Target, ribonuclease VapC from candidate division MSBL1: MVLVDTTFIIDVMKRVPEAIDKAEELERSSEETRIPTPVIFELCEGIERSDHPIEKWEKVMRVLASFLEAPLNSKHAREAGRKSGRLIREGKALDPINVLIGGMATAEGEFLVTRDGDFERIPGVKVEGY

Starting nanobody, numbered sequentially along the chain: QVQLVESGGGVVQAGGSLRLSCAASGSTGNIIDAAWYRQAPGNVRRLVAAINYPNGATNYEDSVRGRFTISRDNAENTVSLQMNSLKPEDTAIYYCNVLPPSSRRGGLGASWGQGTQVTVSS

Computed backbone of the complex, before any changes:
């Protein structure tokens, strides 16, 4: 099983070739994929901010319906909060949503499929790039 | 599982036309979108045209806009690319790709065809 982040979902929807190849690889390997609920937040926020949000919502809703969800819980929030606080003290603050996603991945021992290099800066996150 | 069969490639003179077809079979319900890509010799595979299944919206690479038309036929589960005013730089292997829900639950099950060669001679 793997978690996917916002960059992967957007790249697939935009038909970035490397993302399409990764999606095919996951289908062939029978990897169960889950979308973290903070990723759902970012997708919904991004669509609502876009130039044509009504036109994009139907596609995004179809994409979201295709995934099993990984809900953010208290265990994930505590892990992410500790990582975020440490990064801030060290002058290495990252986007809080990315730290939540990374905290979920580390708390569950799961790989994260992403193009975002910032996840490599979060201690313990296992990244599966594309 | 979605299986794809591409057809319609061939050799054509500059200024000519070809129509590519991609027949999809298997679990074709709830397709999110479909696209045609091309790969010229020595280059990476690049998006040519895409069609959004929910609302029929299309998108084209700048170099083909106005010359190529992507369309779909839901009754026959086909995606087509009408290519007009062909140029030598359009020479490539053309690949169909569809994006259905994953057959294994949880994700998107991208699927590629085998490709069809288009060669445009001067």
């Amino acid at each position: 099983m793997v978690l996917v982040d916002t960059t992967f979902i957007i790249d697939v929807m935009k038909r970035v070739p490397e993302a399409i190849d990764k999606a095919e690889e996951l289908e062939r390997s029978s990897e169960e994929t889950r979308i973290p609920t903070p990723v759902i937040f970012e997708l919904c926020e991004g669509i609502e901010r876009s130039d044509h949000p009504i036109e994009k919502w139907e596609k995004v809703m179809r994409v979201l319906a295709s995934f099993l969800e990984a809900p953010l819980n208290s265990k994930h929030a505590r892990e992410a909060g500790r990582k975020s606080g440490r990064l801030i003290r060290e002058g290495k603050a990252l986007d809080p949503i990315n730290v939540l996603i990374g905290g979920m991945a580390t708390a569950e021992g799961e790989f994260l499929v992403t193009r975002d290099g910032d996840f490599e800066r979060i201690p313990g996150v296992k990244v599966e790039g594309y | 599982q979605v299986q794809l069969v591409e057809s319609g490639g061939g050799v054509v003179q500059a200024g000519g036309s070809l129509r590519l077809s991609c027949a999809a079979s298997g679990s074709t319900g709830n397709i999110i979108d479909a696209a045609w890509y091309r790969q010229a010799p020595g280059n990476v595979r690049r998006l040519v045209a895409a069609i959004n299944y929910p609302n029929g919206a299309t998108n084209y690479e700048d170099s083909v806009r106005g010359r190529f038309t992507i369309s779909r036929d839901n009754a026959e589960n086909t995606v087509s690319l009408q290519m007009n005013s062909l140029k030598p730089e359009d020479t490539a292997i053309y690949y169909c790709n569809v994006l259905p829900p994953s057959s294994r639950r949880g994700g998107l099950g991208a699927s590629w065809g085998q490709g069809t060669q288009v060669t445009v001679s001067s």

All structures and binding changes here are computed predictions, not laboratory measurements.

Binder residue P100, in CDR3, has no stable contact with the target. Does P100F leave predicted binding better or worse?

Result: Better, and this design becomes the incumbent. F100 rests against target E27, while binder I31 and I32 lose contacts with target R62. The larger ring probably reaches surface that proline cannot.

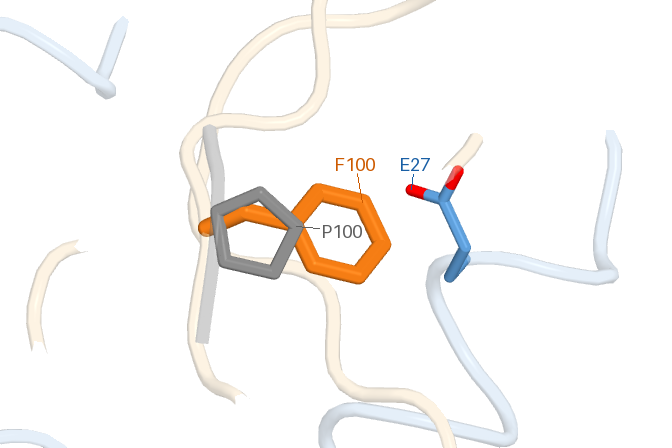
P100F beside target E27, with the old side chain gray, the new one orange and target residues blue. These views use one predicted model apiece and draw its polar contacts as dashes; a bond that most other predictions lack is treated as absent in the text.

In CDR1, D33 forms salt bridges with target R15 and K59; in CDR3, A110 touches target A23 and E24. Does D33L+A110S raise, lower or preserve binding?

Result: It lowers predicted binding sharply. No reliable pose emerges. Losing the negative charge beside two basic residues is a likely cause, though A110S may contribute.

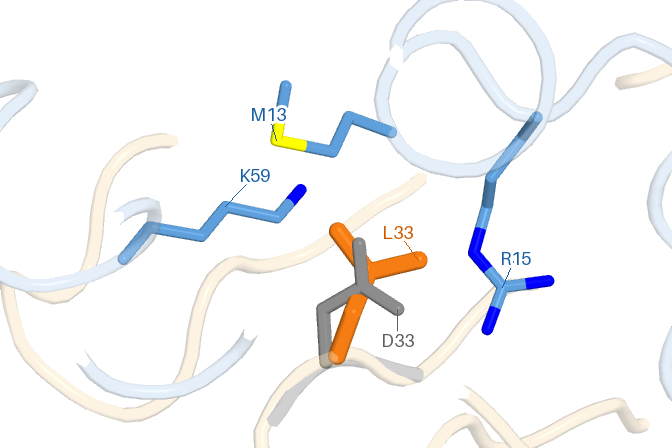
D33L laid onto the earlier pose, with target M13, R15 and K59.

N52 in CDR2 grazes target K59, and P101 in CDR3 lies against target S66. What does N52D+P101R do to affinity?

Result: Predicted affinity rises greatly, and both replacements join the incumbent. D52 forms a salt bridge with target R62, and R101 keeps the S66 contact. Binder R104 gains a bridge to target E27, while binder D33 loses its bridge to K59. Better charge pairing plausibly helps, but neither replacement can be credited alone.

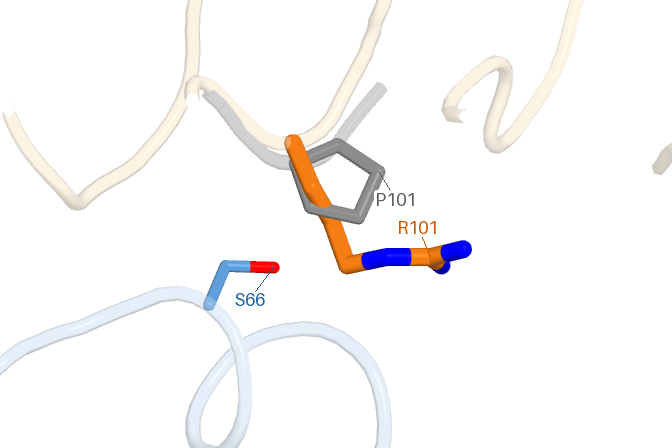
P101R beside target S66.

A35 in CDR1 touches target R15. R105 in CDR3 pairs with target E27 and also contacts target L26, S30, E31 and T33. True or false: with A35V+R105W, the nanobody binds less well than the incumbent?

Result: True, predicted binding is far weaker, so the incumbent stays. V35 still meets R15, but W105 touches only S30, and binder Y37 and R104 lose polar contacts. The bulky indole may fit this polar patch poorly, or valine may disturb R15.

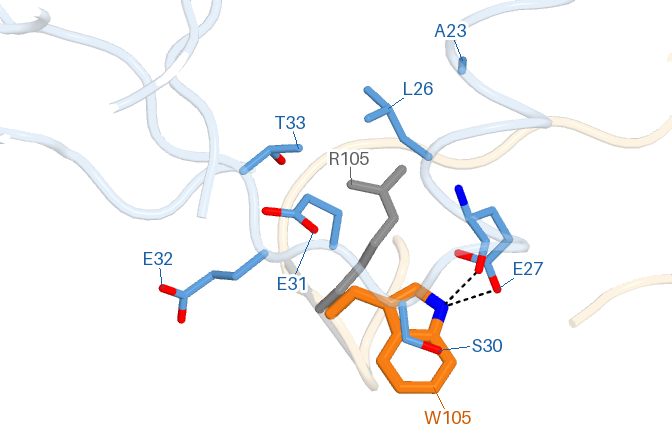
R105W with target L26, E27, S30, E31 and T33.

Near R105 and its network, binder G107 makes a backbone hydrogen bond with target S66. Does R105F+G107N disrupt association?

Result: Yes, modelled association suffers badly, and the pair is dropped. F105 retains only target S30, although N107 keeps the backbone bond and adds contacts with target T33 and F67. Binder R104 again loses target E27, suggesting that the loop seats differently.

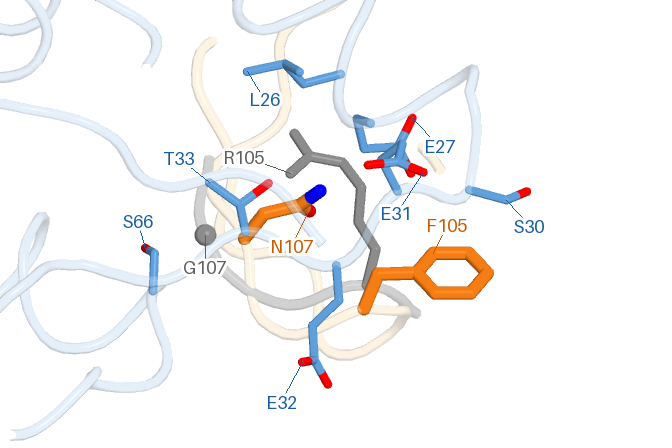
R105F+G107N with target E27, S30, T33 and S66.

Binder D52 pairs with target R62, and N97 in CDR3 hydrogen-bonds to target R15. What is the call on D52F+N97K: keep, cut or indifferent?

Result: Cut; predicted binding is much worse. The complex cannot be placed with confidence. Removing the acid beside R62 and bringing a positive charge toward R15 could each be responsible.

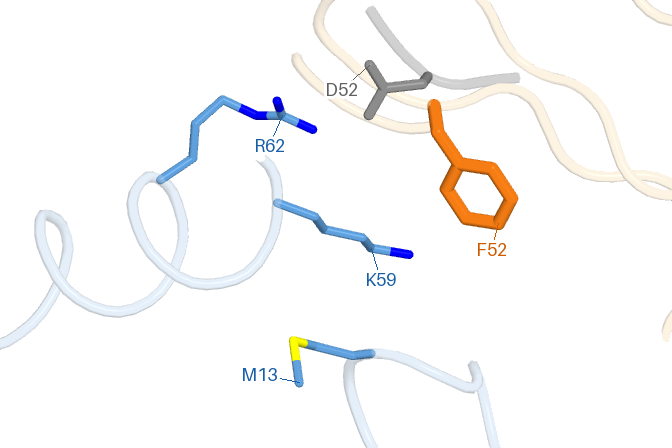
D52F laid onto the earlier pose, with target M13, K59 and R62.

In CDR3, S102 hydrogen-bonds to target E27, and G107 to the backbone of target S66. Does S102M+G107K bind better or worse than the incumbent?

Result: Far worse in the prediction, so neither replacement stays. There is no dependable pose to inspect. Methionine lacks serine's hydroxyl, and lysine may crowd a spot suited to glycine.

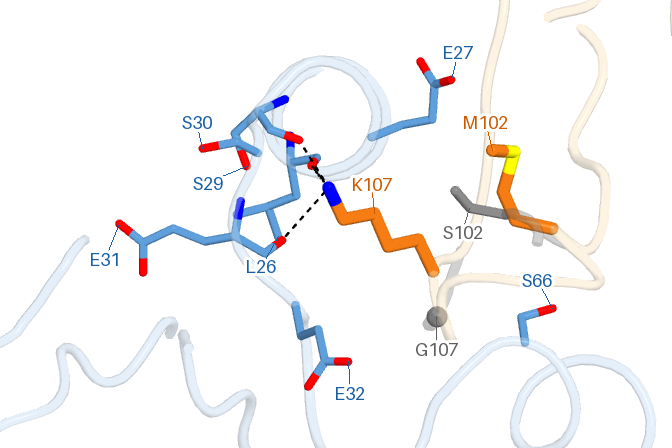
S102M+G107K with target E27, S30, E31 and S66.

Does G107S alone, at the glycine whose backbone bonds to target S66, raise, lower or preserve binding?

Result: It lowers predicted binding steeply, and glycine stays. The S66 bond survives, but binder R105 loses its contacts with target L26 and its packing against target E27. Even a small side chain is costly here, perhaps because the loop needs glycine's compactness or backbone freedom.

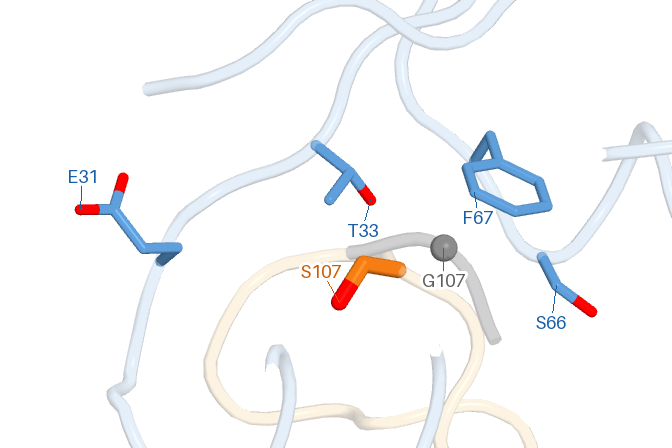
G107S with target E31, T33, S66 and F67.

The incumbent still bonds to target E27 through S102 and to target S66 through G107. What does S102L+G107D do to affinity?

Result: Expected affinity falls a long way, and the design is set aside. No trustworthy pose results. This fits a need for glycine at 107, although leucine's lack of a hydroxyl may also matter.

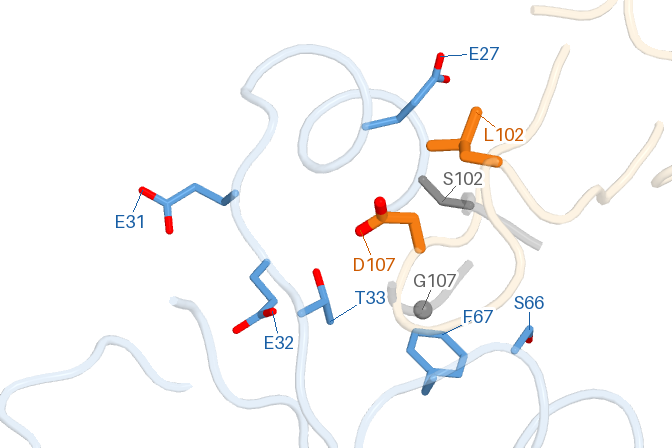
S102L+G107D with target E27, T33, S66 and F67.

P54 in CDR2 leans on target R62, and binder F100 on target E27. True or false: P54A+F100L no longer binds as well as the incumbent?

Result: False; predicted binding is about equal, and the incumbent is retained. Both smaller residues keep their partners, which suggests that neither ring is essential. Binder R101 loses target S66 and binder R104 loses E27, with no evident net cost.

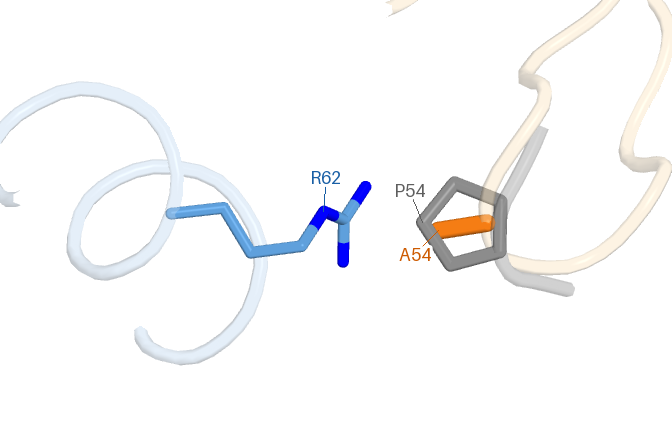
P54A beside target R62.

A34 in CDR1 only brushes target R15, while L108 in CDR3 nestles against target S66 and F67. Does A34P+L108D disrupt association?

Result: Yes, severely in the model, and both are discarded. D108 finds no lasting contact, the binder shifts, and its D52 and P54 lose target R62. A carboxylate probably suits the surface at F67 poorly, and proline may also distort the binder's backbone.

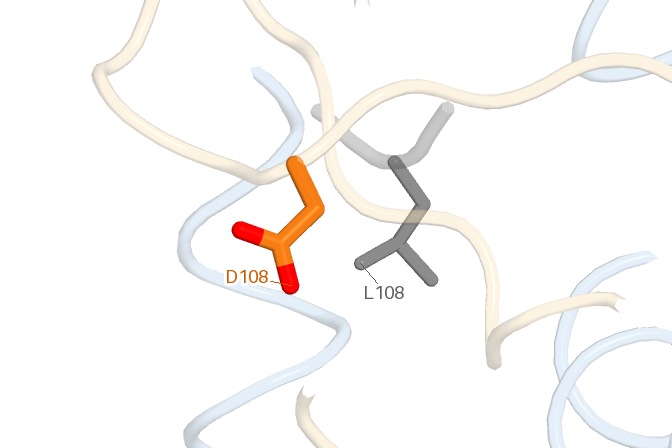
L108D with the old binder laid onto the new pose and no target residue near enough to draw.

Binder D33 forms a salt bridge with target R15, and binder S102 a hydrogen bond with target E27. Is D33T+S102V a keep, a cut or indifferent?

Result: A cut; computed binding worsens. T33 scarcely reaches R15, V102 touches E27 without bonding, and binder R104 loses its bonds to target E27 and S30. These charged target residues seem to need more than simple contact.

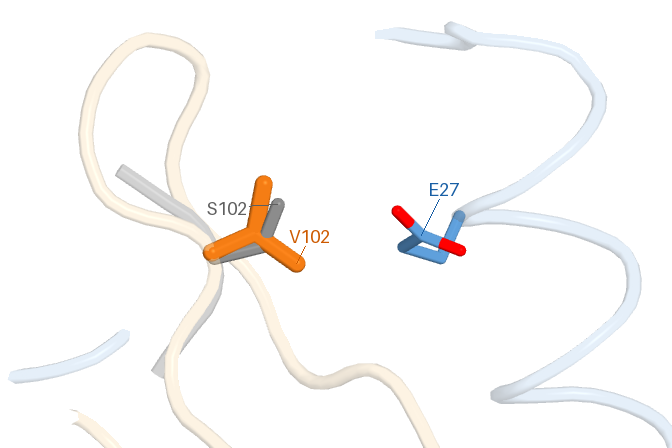
S102V beside target E27.

I32 in CDR1 lightly touches target S66, while binder R105 engages target L26, E27, S30, E31 and T33. Does I32L+R105T leave binding better or worse?

Result: Better by prediction, making this the new incumbent. L32 remains marginal. T105 keeps the packing on S30 and E31 and the backbone bond to T33, while binder G106 switches its hydrogen bond from target T33 to target L68. A shorter side chain may let the loop settle better despite fewer contacts, though I32L could share the credit.

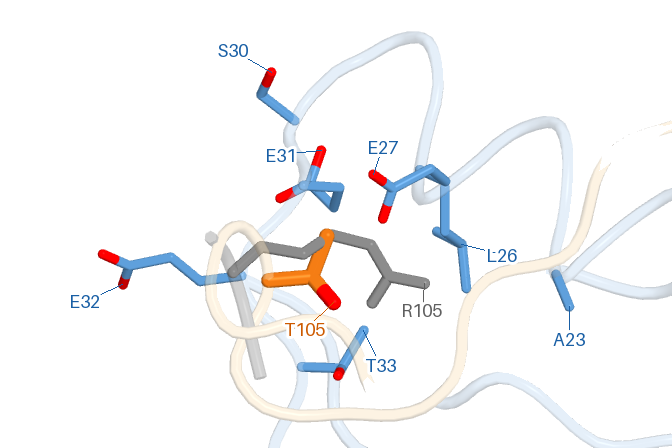
R105T with target L26, E27, S30, E31 and T33.

Binder P54 contacts target R62, and binder T105 sits against target S30, E31 and T33. Does P54G+T105H raise, lower or preserve binding?

Result: It lowers modelled binding, so the incumbent stands. H105 adds hydrogen bonds to target E27 and E31, but G54 hardly meets R62 and binder G106 returns from target L68 to T33. That switch, or a looser CDR2, may outweigh the added bonds.

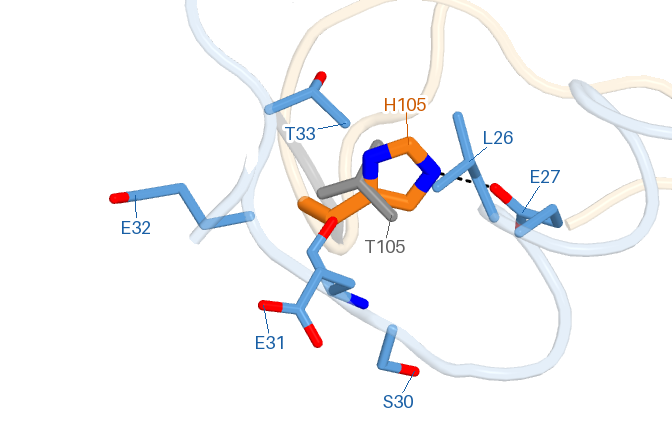
T105H with target L26, E27, S30, E31 and T33.

The incumbent's D33 pairs with target R15, and its S102 bonds to target E27. What does D33N+S102T do to affinity?

Result: Predicted affinity drops heavily, and neither replacement is kept. N33 hydrogen-bonds to R15 without a salt bridge, T102 merely touches E27, and binder G106 loses target L68. The charge at 33 and the exact placement of the hydroxyl at 102 may both matter.

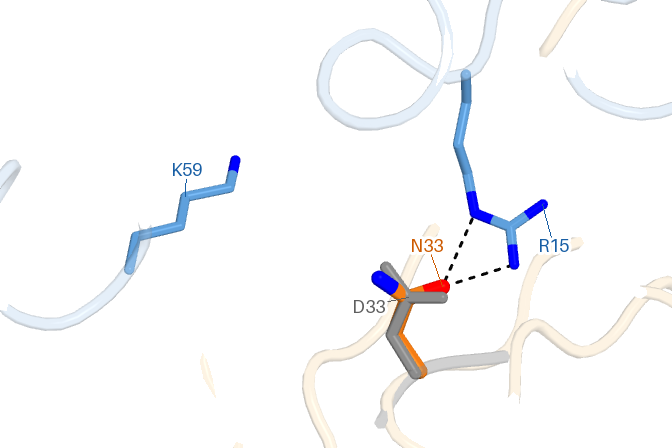
D33N with target R15 and K59.

V98 in CDR3 skims target R15, and binder T105 contacts target S30, E31 and T33. True or false: V98T+T105V binds less well than the incumbent?

Result: True, predicted binding is far poorer, and the pair is rejected. Both positions keep their contacts, and only binder R104's packing on S30 disappears. The contacts do not explain so large a drop.

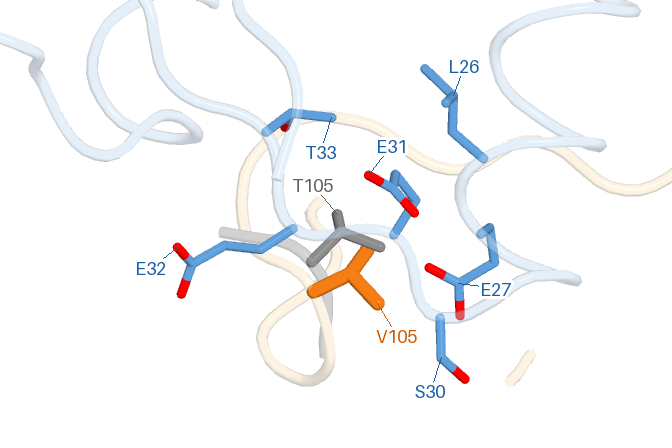
T105V with target S30, E31 and T33.

The best design overall carries I32L+N52D+P100F+P101R+R105T and is predicted to bind far better than the start: QVQLVESGGGVVQAGGSLRLSCAASGSTGNILDAAWYRQAPGNVRRLVAAIDYPNGATNYEDSVRGRFTISRDNAENTVSLQMNSLKPEDTAIYYCNVLFRSSRTGGLGASWGQGTQVTVSS

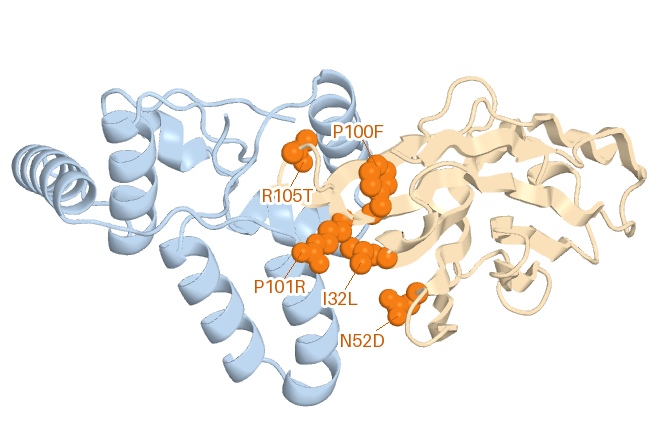
The final complex, with the target pale blue, the binder pale orange and side chains that differ from the start as orange spheres.

What does this target want from a binder? The predictions favor aspartates at binder positions 33 and 52, facing target R15 and R62, with binder Y37 and N97 also hydrogen-bonding to R15. Around target E27, they favor a sizeable hydrophobic residue at binder position 100, serine at 102 and the retained R104. Further along CDR3, they favor threonine at 105, backbone bonds to target T33 and L68, glycine at 107 and leucine at 108 against target F67. Binder W112, never varied, covers target I20 and E24.

The clearest thing to avoid is a side chain at 107. Evidence from paired replacements also argues against neutralizing binder D33, replacing binder S102, or placing an aromatic ring at 105 or an acid at 108.